The starting design was an 88-residue minibinder that lay against its target, Excise, with two helices and a loop.

Target sequence: MLVTDGIDSLLTPAQASQIFDVTPATIRKWSQLGKIQPAGLDEAGRKLYRLIDIARYEKQTRHRAGRTKRLRATL

Starting binder sequence: SPREAAEQEIFEILKGQARDSAKNAIEDIREIKASGLGEAEKRRLMKAEEERFALRGSIMHIHLRNPDHQREIAALVEKLLGQIRAAQ

Predicted complex (target, then binder):
């Protein structure tokens, strides 16, 4: 569920990928590597992340991370 | 205030993300056009690039509380979408 509370927004990896041009798997990898920290849990116990933390790390890594190889999938 | 500074920071980050996402979409469209794929497949793939950008752009402003930031993001997204369409 998308939490729309400005800088206080808490997002699942799927919700974050709707805003940032990275995959949900990339978001989960960032968490596993300790680059972002969970900031809450949803009702199902799934990890939630602060929008600001995702935004800051995405900005830091934009040219190295996450650009989808969409053309490859066609072949 | 610290909160207002963070809101400005997110706004600036989202603008940068939108510009980079549009640049990536345009680069993908150029690669599609240069490919050996058939014309119907090229059109499908270029439209998919446009639609993916449009979808992301349509929800980006939801996370901004400042109405001026919302308006600026919407205007930027419309401009970038025009550039993506022109690249096709």
């Amino acid at each position: 569920m998308l939490v729309t509370d400005g800088i206080d927004s808490l997002l699942t990896p799927a919700q974050a990928s709707q805003i940032f041009d990275v995959t949900p798997a990339t978001i989960r990898k960032w968490s596993q590597l300790g680059k972002i920290q969970p900031a809450g849990l949803d009702e199902a116990g799934r990890k939630l992340y602060r929008l600001i933390d995702i935004a800051r790390y995405e900005k830091q890594t934009r040219h190295r991370a996450g650009r989808t190889k969409r053309l490859r999938a066609t072949l | 205030s610290p909160r207002e500074a963070a809101e400005q920071e997110i706004f600036e980050i989202l603008k940068g993300q939108a510009r980079d996402s549009a640049k990536n979409a345009i680069e993908d469209i150029r690669e599609i056009k240069a490919s050996g794929l058939g014309e119907a497949e090229k059109r499908r793939l270029m439209k998919a690039e446009e639609e993916r950008f449009a979808l992301r752009g349509s929800i980006m402003h939801i996370h901004l509380r400042n109405p001026d930031h919302q308006r600026e993001i919407a205007a930027l997204v419309e401009k970038l979408l025009g550039q993506i369409r022109a690249a096709q």

On the binder's first helix, Ile10, Ile13 and Leu14 covered a largely nonpolar surface including target Ile7, Phe20, Leu51, Ile52 and Ala55, with salt bridges on either side. The second helix crossed target Gln18 to Asp21 and reached the target's N-terminal loop. All structures and binding outcomes here were computed, without experimental support.

Round 1 introduced Glu27Asp and Arg56Gly. Binder Glu27 had paired with target Arg67, while binder Arg56, on the second helix, had hydrogen-bonded to the backbone of target Ile19 and paired with target Asp21. The mutant was classified as affinity-neutral in prediction, so the start remained the baseline. Both salt bridges vanished, but binder Leu55 and Ile59 gained packing nearby, which may have compensated.

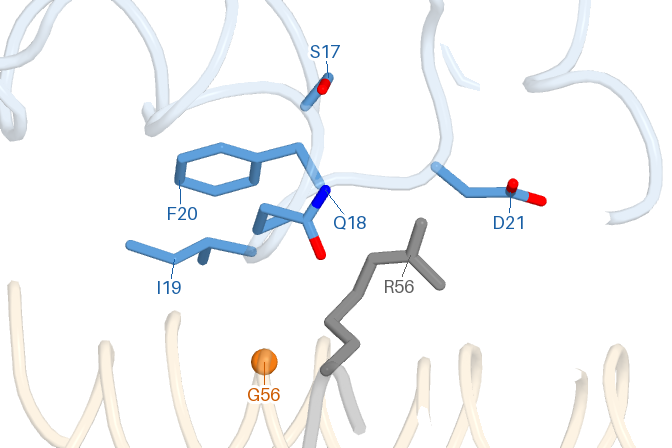
Arg56Gly beside target Ile19 and Asp21, with the old side chain gray, the new residue orange and target residues blue. Only one of the repeated predictions is pictured each time, with dashes for its possible hydrogen bonds; the text goes by what most predictions agree on, which may be fewer bonds.

Round 2 combined Arg56Glu, at that same site, with Ile62Met, where isoleucine had rested on target Thr4. With these swaps applied, binding was predicted to fall sharply. No reliable bound arrangement emerged. Repulsion between the new carboxylate and target Asp21 was a plausible cause, though the methionine could not be excluded.

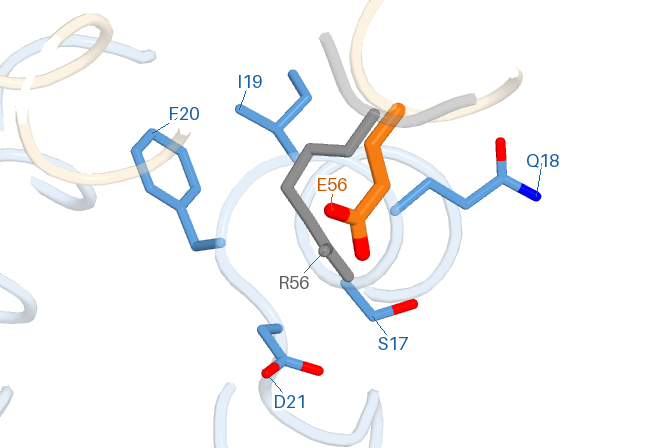
Arg56Glu beside target Gln18, Ile19 and Asp21.

Round 3 made Leu14Phe and Ile59Leu, one on each helix, replacing residues that had touched target Phe20 and Gln18, respectively. For predicted binding, the pair was strongly beneficial, and it became the baseline. Binder Phe14 spanned target Ile19, Phe20 and Leu51, and Leu59 met target Ile19 as well as Gln18. Fuller burial of this hydrophobic patch probably explained the gain, although neither swap was tested alone.

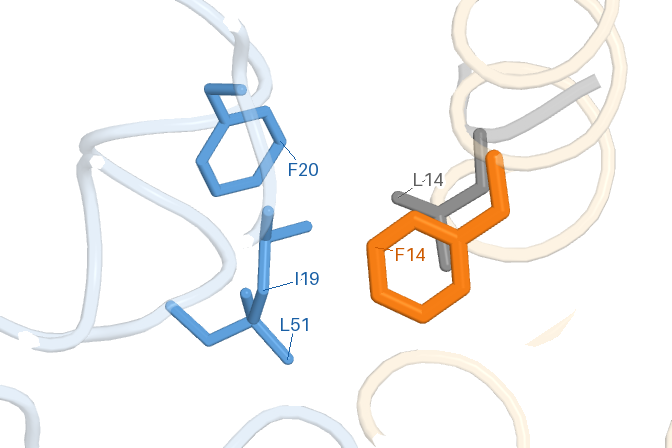
Leu14Phe among target Ile19, Phe20 and Leu51.

Round 4 tried Ser21Asn and Asn24Met, at first-helix positions that had grazed target Asp21. This binder was a weaker predicted hit than the baseline. Neither new residue held a contact, and binder Arg56 and Met60 lost hold of target Ile19, suggesting an indirect cost.

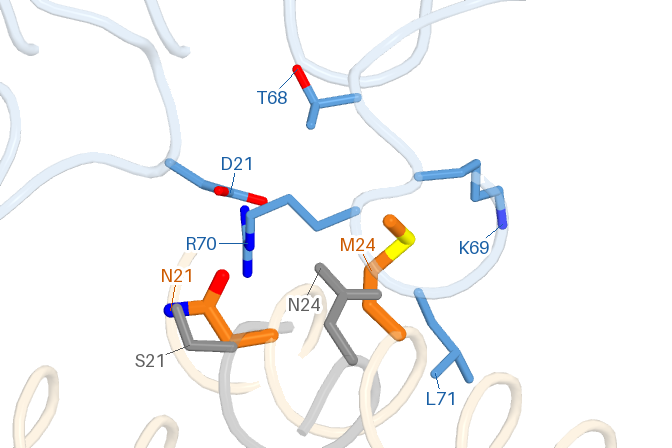
Ser21Asn and Asn24Met near target Asp21, Lys69 and Arg70.

Round 5 brought Glu9Phe and His63Ala. Binder Glu9 had formed a salt bridge with target Arg56; binder His63, ending the second helix, had touched target Thr4 and Leu51 and hydrogen-bonded to target Ser9. The prediction classed the mutant as strongly affinity-reducing. Phe9 lay along target Ala55, Arg56 and Lys59, while Ala63 made only a backbone hydrogen bond with target Ile7. The lost charge pair, the space vacated by histidine, or both could have been responsible.

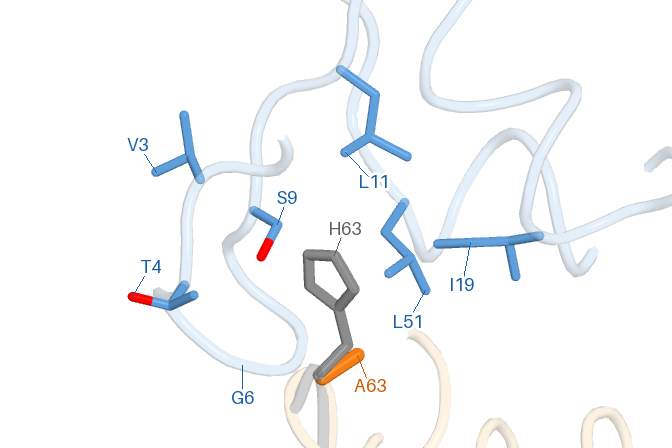
His63Ala near target Thr4, Ser9 and Leu51.

Round 6 paired Arg56Ser with His63Lys, replacing the same histidine and an arginine that had bonded to the backbone of target Gln18 and Ile19. With both in place, computed binding went down steeply. Ser56 only brushed target Gln18, Lys63 skimmed the target's N-terminus, and binder Leu59 lost its packing. A charged lysine may have been ill suited to the partly nonpolar site around target Leu51.

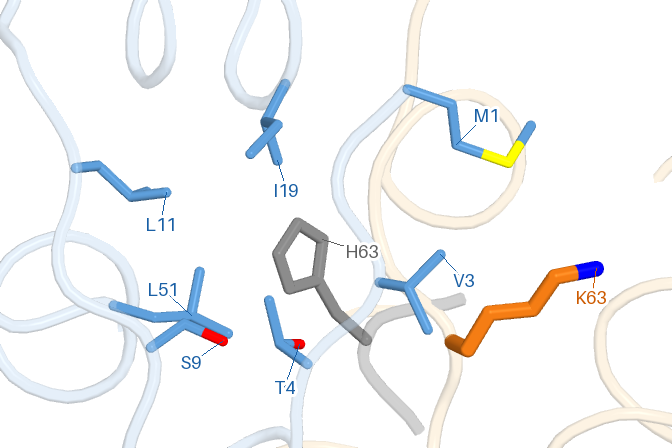
His63Lys near target Met1, Thr4, Ser9 and Leu51.

Round 7 tested Ile10Leu and Ile62Ala. Binder Ile10 had sat against target Ile7, Leu51 and Ile52, and Ile62 against target Leu2 and Thr4. The swaps were beneficial for modelled binding and were carried forward. Leu10 kept the same partners, whereas Ala62 scarcely reached its own. Leucine's different branching may have fitted better, but the contacts did not establish why.

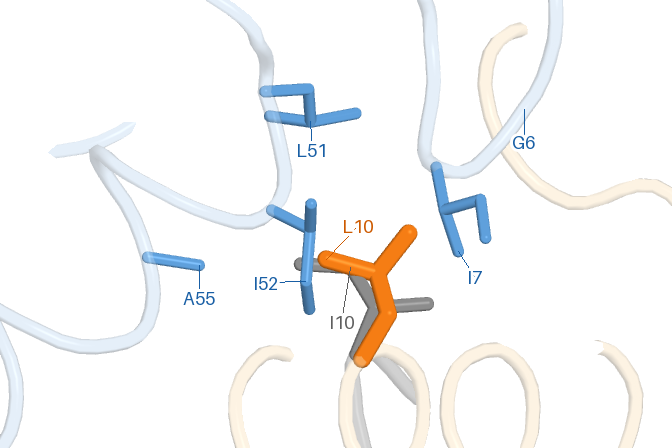
Ile10Leu among target Ile7, Leu51 and Ile52.

Round 8 made Asp20Glu and Arg52Phe. Binder Asp20 had paired with target Arg62, and Arg52 had lain against the like-charged target Arg70. The resulting binder was predicted to be a weaker hit. Glu20 shifted its salt bridge to target Arg67, and Phe52 made only glancing contact with target Ser17 and Gln18. The ring apparently found little to bury in these polar surroundings.

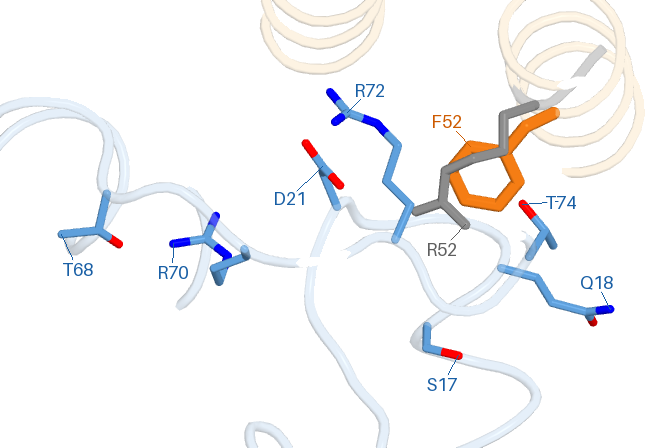
Arg52Phe near target Gln18, Asp21 and Arg70.

Round 9 repeated Asp20Glu beside target Arg62, now with His63Thr at the site facing target Thr4, Ser9 and Leu51. The computed classification was affinity-neutral, and the baseline stood. Glu20 touched target Arg62 without a salt bridge, and Thr63 met target Gly6 and Leu51. The bond to target Ser9 thus seemed dispensable, and Arg52Phe became the likelier liability in the preceding round.

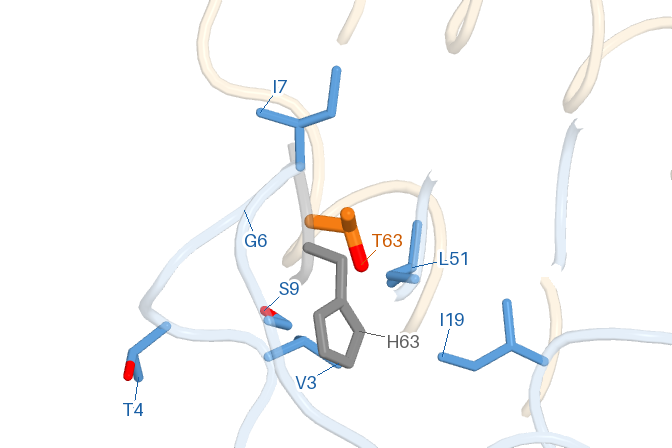
His63Thr near target Gly6, Ser9 and Leu51.

Round 10 introduced Ile13Tyr and Asn24Gln. Binder Ile13 had covered target Ala55, Arg56 and Lys59, while Asn24 had brushed target Asp21 and Arg67. On applying the pair, predicted binding went down. Tyr13 hydrogen-bonded to target Glu58 and reached target Phe20, which binder Phe14 no longer touched; Gln24 found no lasting partner. The tyrosine may have crowded its neighbor off the patch.

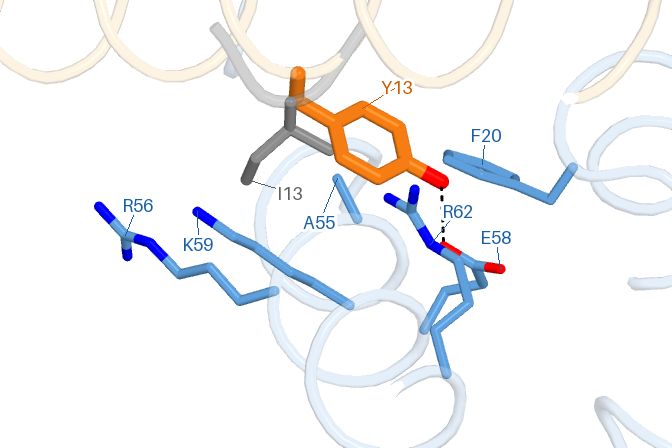
Ile13Tyr near target Phe20, Ala55 and Glu58.

Round 11 combined Gln17Val with Glu49Gln. Binder Gln17 had leaned on target Phe20, and Glu49, on the second helix, had lacked a stable partner. For binding to the target, the pair was predicted to be beneficial, and it joined the baseline. Val17 stayed on target Phe20, Gln49 grazed target Arg72 and Ala73, and binder Asp28 and Glu31 gained salt bridges to target Arg70 and Arg72 as Asp20 lost its own. Nonpolar valine plausibly suited the aromatic ring, though its share of the gain was not isolated.

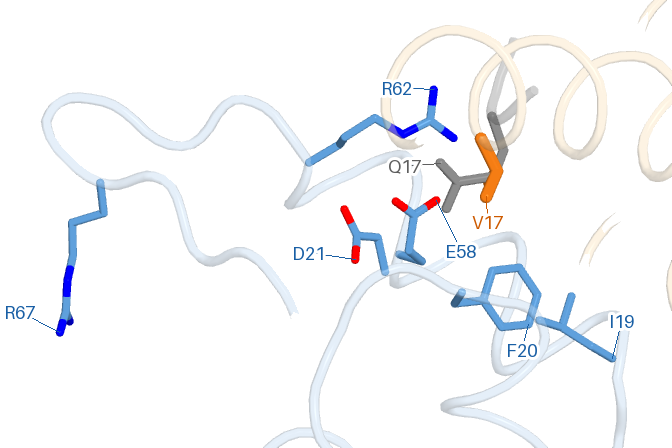
Gln17Val near target Ile19, Phe20 and Arg62.

Round 12 tried Leu45Tyr and Ala48Leu on the second helix, where leucine had met target Leu75 and alanine had just reached target Ala73. This binder was a comparable predicted hit and was not kept. Tyr45 retained target Leu75 and Leu48 engaged nothing consistently, so extra bulk at this edge seemed to add little.

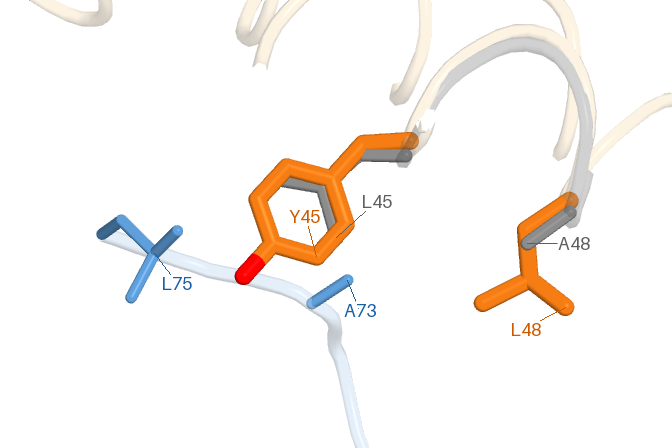
Leu45Tyr and Ala48Leu near target Ala73 and Leu75.

Round 13 made Asp28Ala and Arg56Ser. Binder Asp28 had paired with target Arg70 and Arg72, and binder Arg56 had bonded to the backbone of target Gln18 and Ile19. The mutant was modelled as affinity-neutral, leaving the baseline unchanged. Ala28 gave up the salt bridges, while Ser56 kept a backbone hydrogen bond to target Ile19. This tolerance of serine pointed to His63Lys as the main cost in round 6.

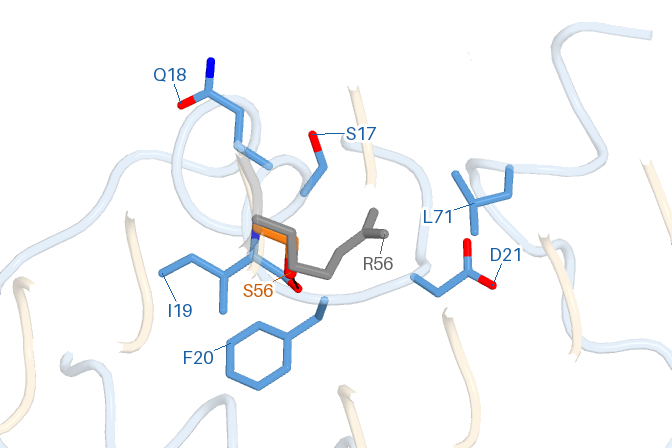
Arg56Ser beside target Gln18, Ile19 and Asp21.

Round 14 tested Arg56Lys and His63Tyr, at the sites touching target Ile19 and target Thr4, Ser9 and Leu51, respectively. With these applied, binding was expected to stay flat, and neither was retained. Lys56 held the backbone of target Ile19 and paired with target Asp21. Tyr63 spread onto target Leu2, Leu11 and Ile19 but lacked histidine's hydrogen bond, and binder Arg65 left target Thr4, so gains and losses may have cancelled.

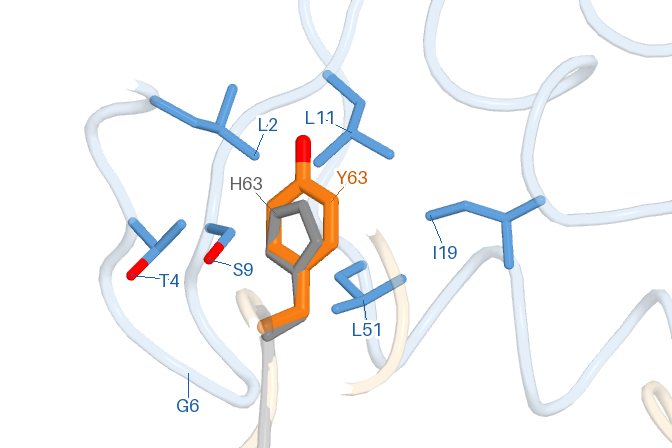
His63Tyr among target Leu2, Ser9, Leu11 and Leu51.

Round 15 brought Glu31Leu and Ala48Gly, where glutamate had paired with target Arg72 and alanine had grazed target Ala73. The swaps were neutral for predicted binding and were set aside. Neither new residue held the target. Binder Asp28 gained packing against target Arg72, perhaps making the lost salt bridge redundant.

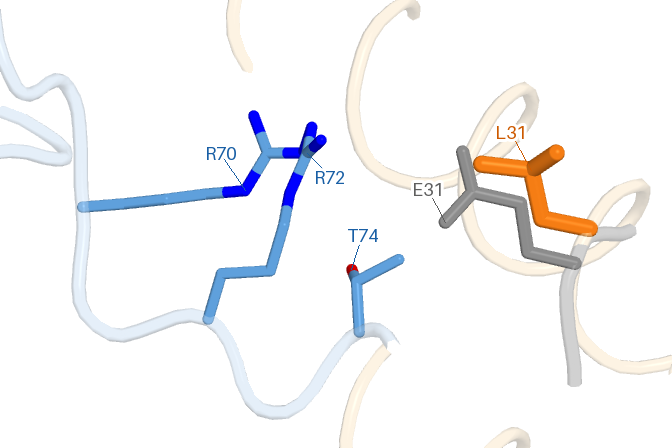
Glu31Leu near target Arg70, Arg72 and Thr74.

Round 16 joined Glu27Val, at a position by then without a steady partner, to His63Leu, where histidine had touched target Thr4, Ser9 and Leu51. The binder was computed to be a hit comparable to the baseline, which stayed. Val27 remained unengaged, and Leu63 nestled against target Leu2, Thr4, Ile19 and Leu51. Nonpolar packing apparently could stand in for the hydrogen bond.

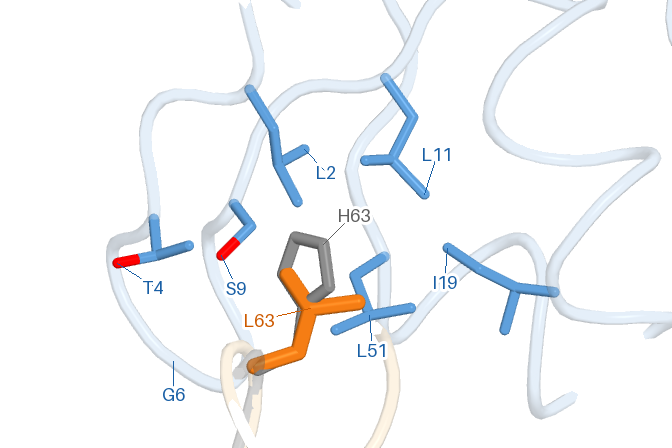
His63Leu among target Leu2, Thr4, Ile19 and Leu51.

The best design overall came from round 11 and carried Ile10Leu, Leu14Phe, Gln17Val, Glu49Gln, Ile59Leu and Ile62Ala. It ranked far above the start, with a confidently predicted interface.

Final binder sequence: SPREAAEQELFEIFKGVARDSAKNAIEDIREIKASGLGEAEKRRLMKAQEERFALRGSLMHAHLRNPDHQREIAALVEKLLGQIRAAQ

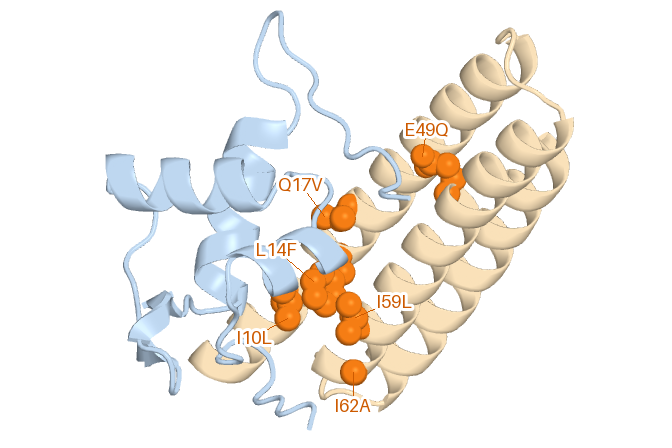
The final complex, with the target pale blue, the binder pale orange and side chains that differ from the start as orange spheres.

The predictions favored a binder that covered target Ile7, Ile19, Phe20, Leu51, Ile52 and Ala55 with well-fitted nonpolar side chains: aliphatic at binder positions 10, 13, 17 and 59, and aromatic at 14. Binder position 63 accepted histidine, threonine, tyrosine or leucine, all of which reached target Leu51, and position 56 accepted arginine, lysine, serine or glycine. Peripheral salt bridges from binder positions 27, 28 and 31 appeared individually expendable. The choices to avoid, each inferred from paired swaps, were an acid at 56, alanine or lysine at 63, tyrosine at 13, phenylalanine in place of Glu9 or Arg52, and Asn21 together with Met24.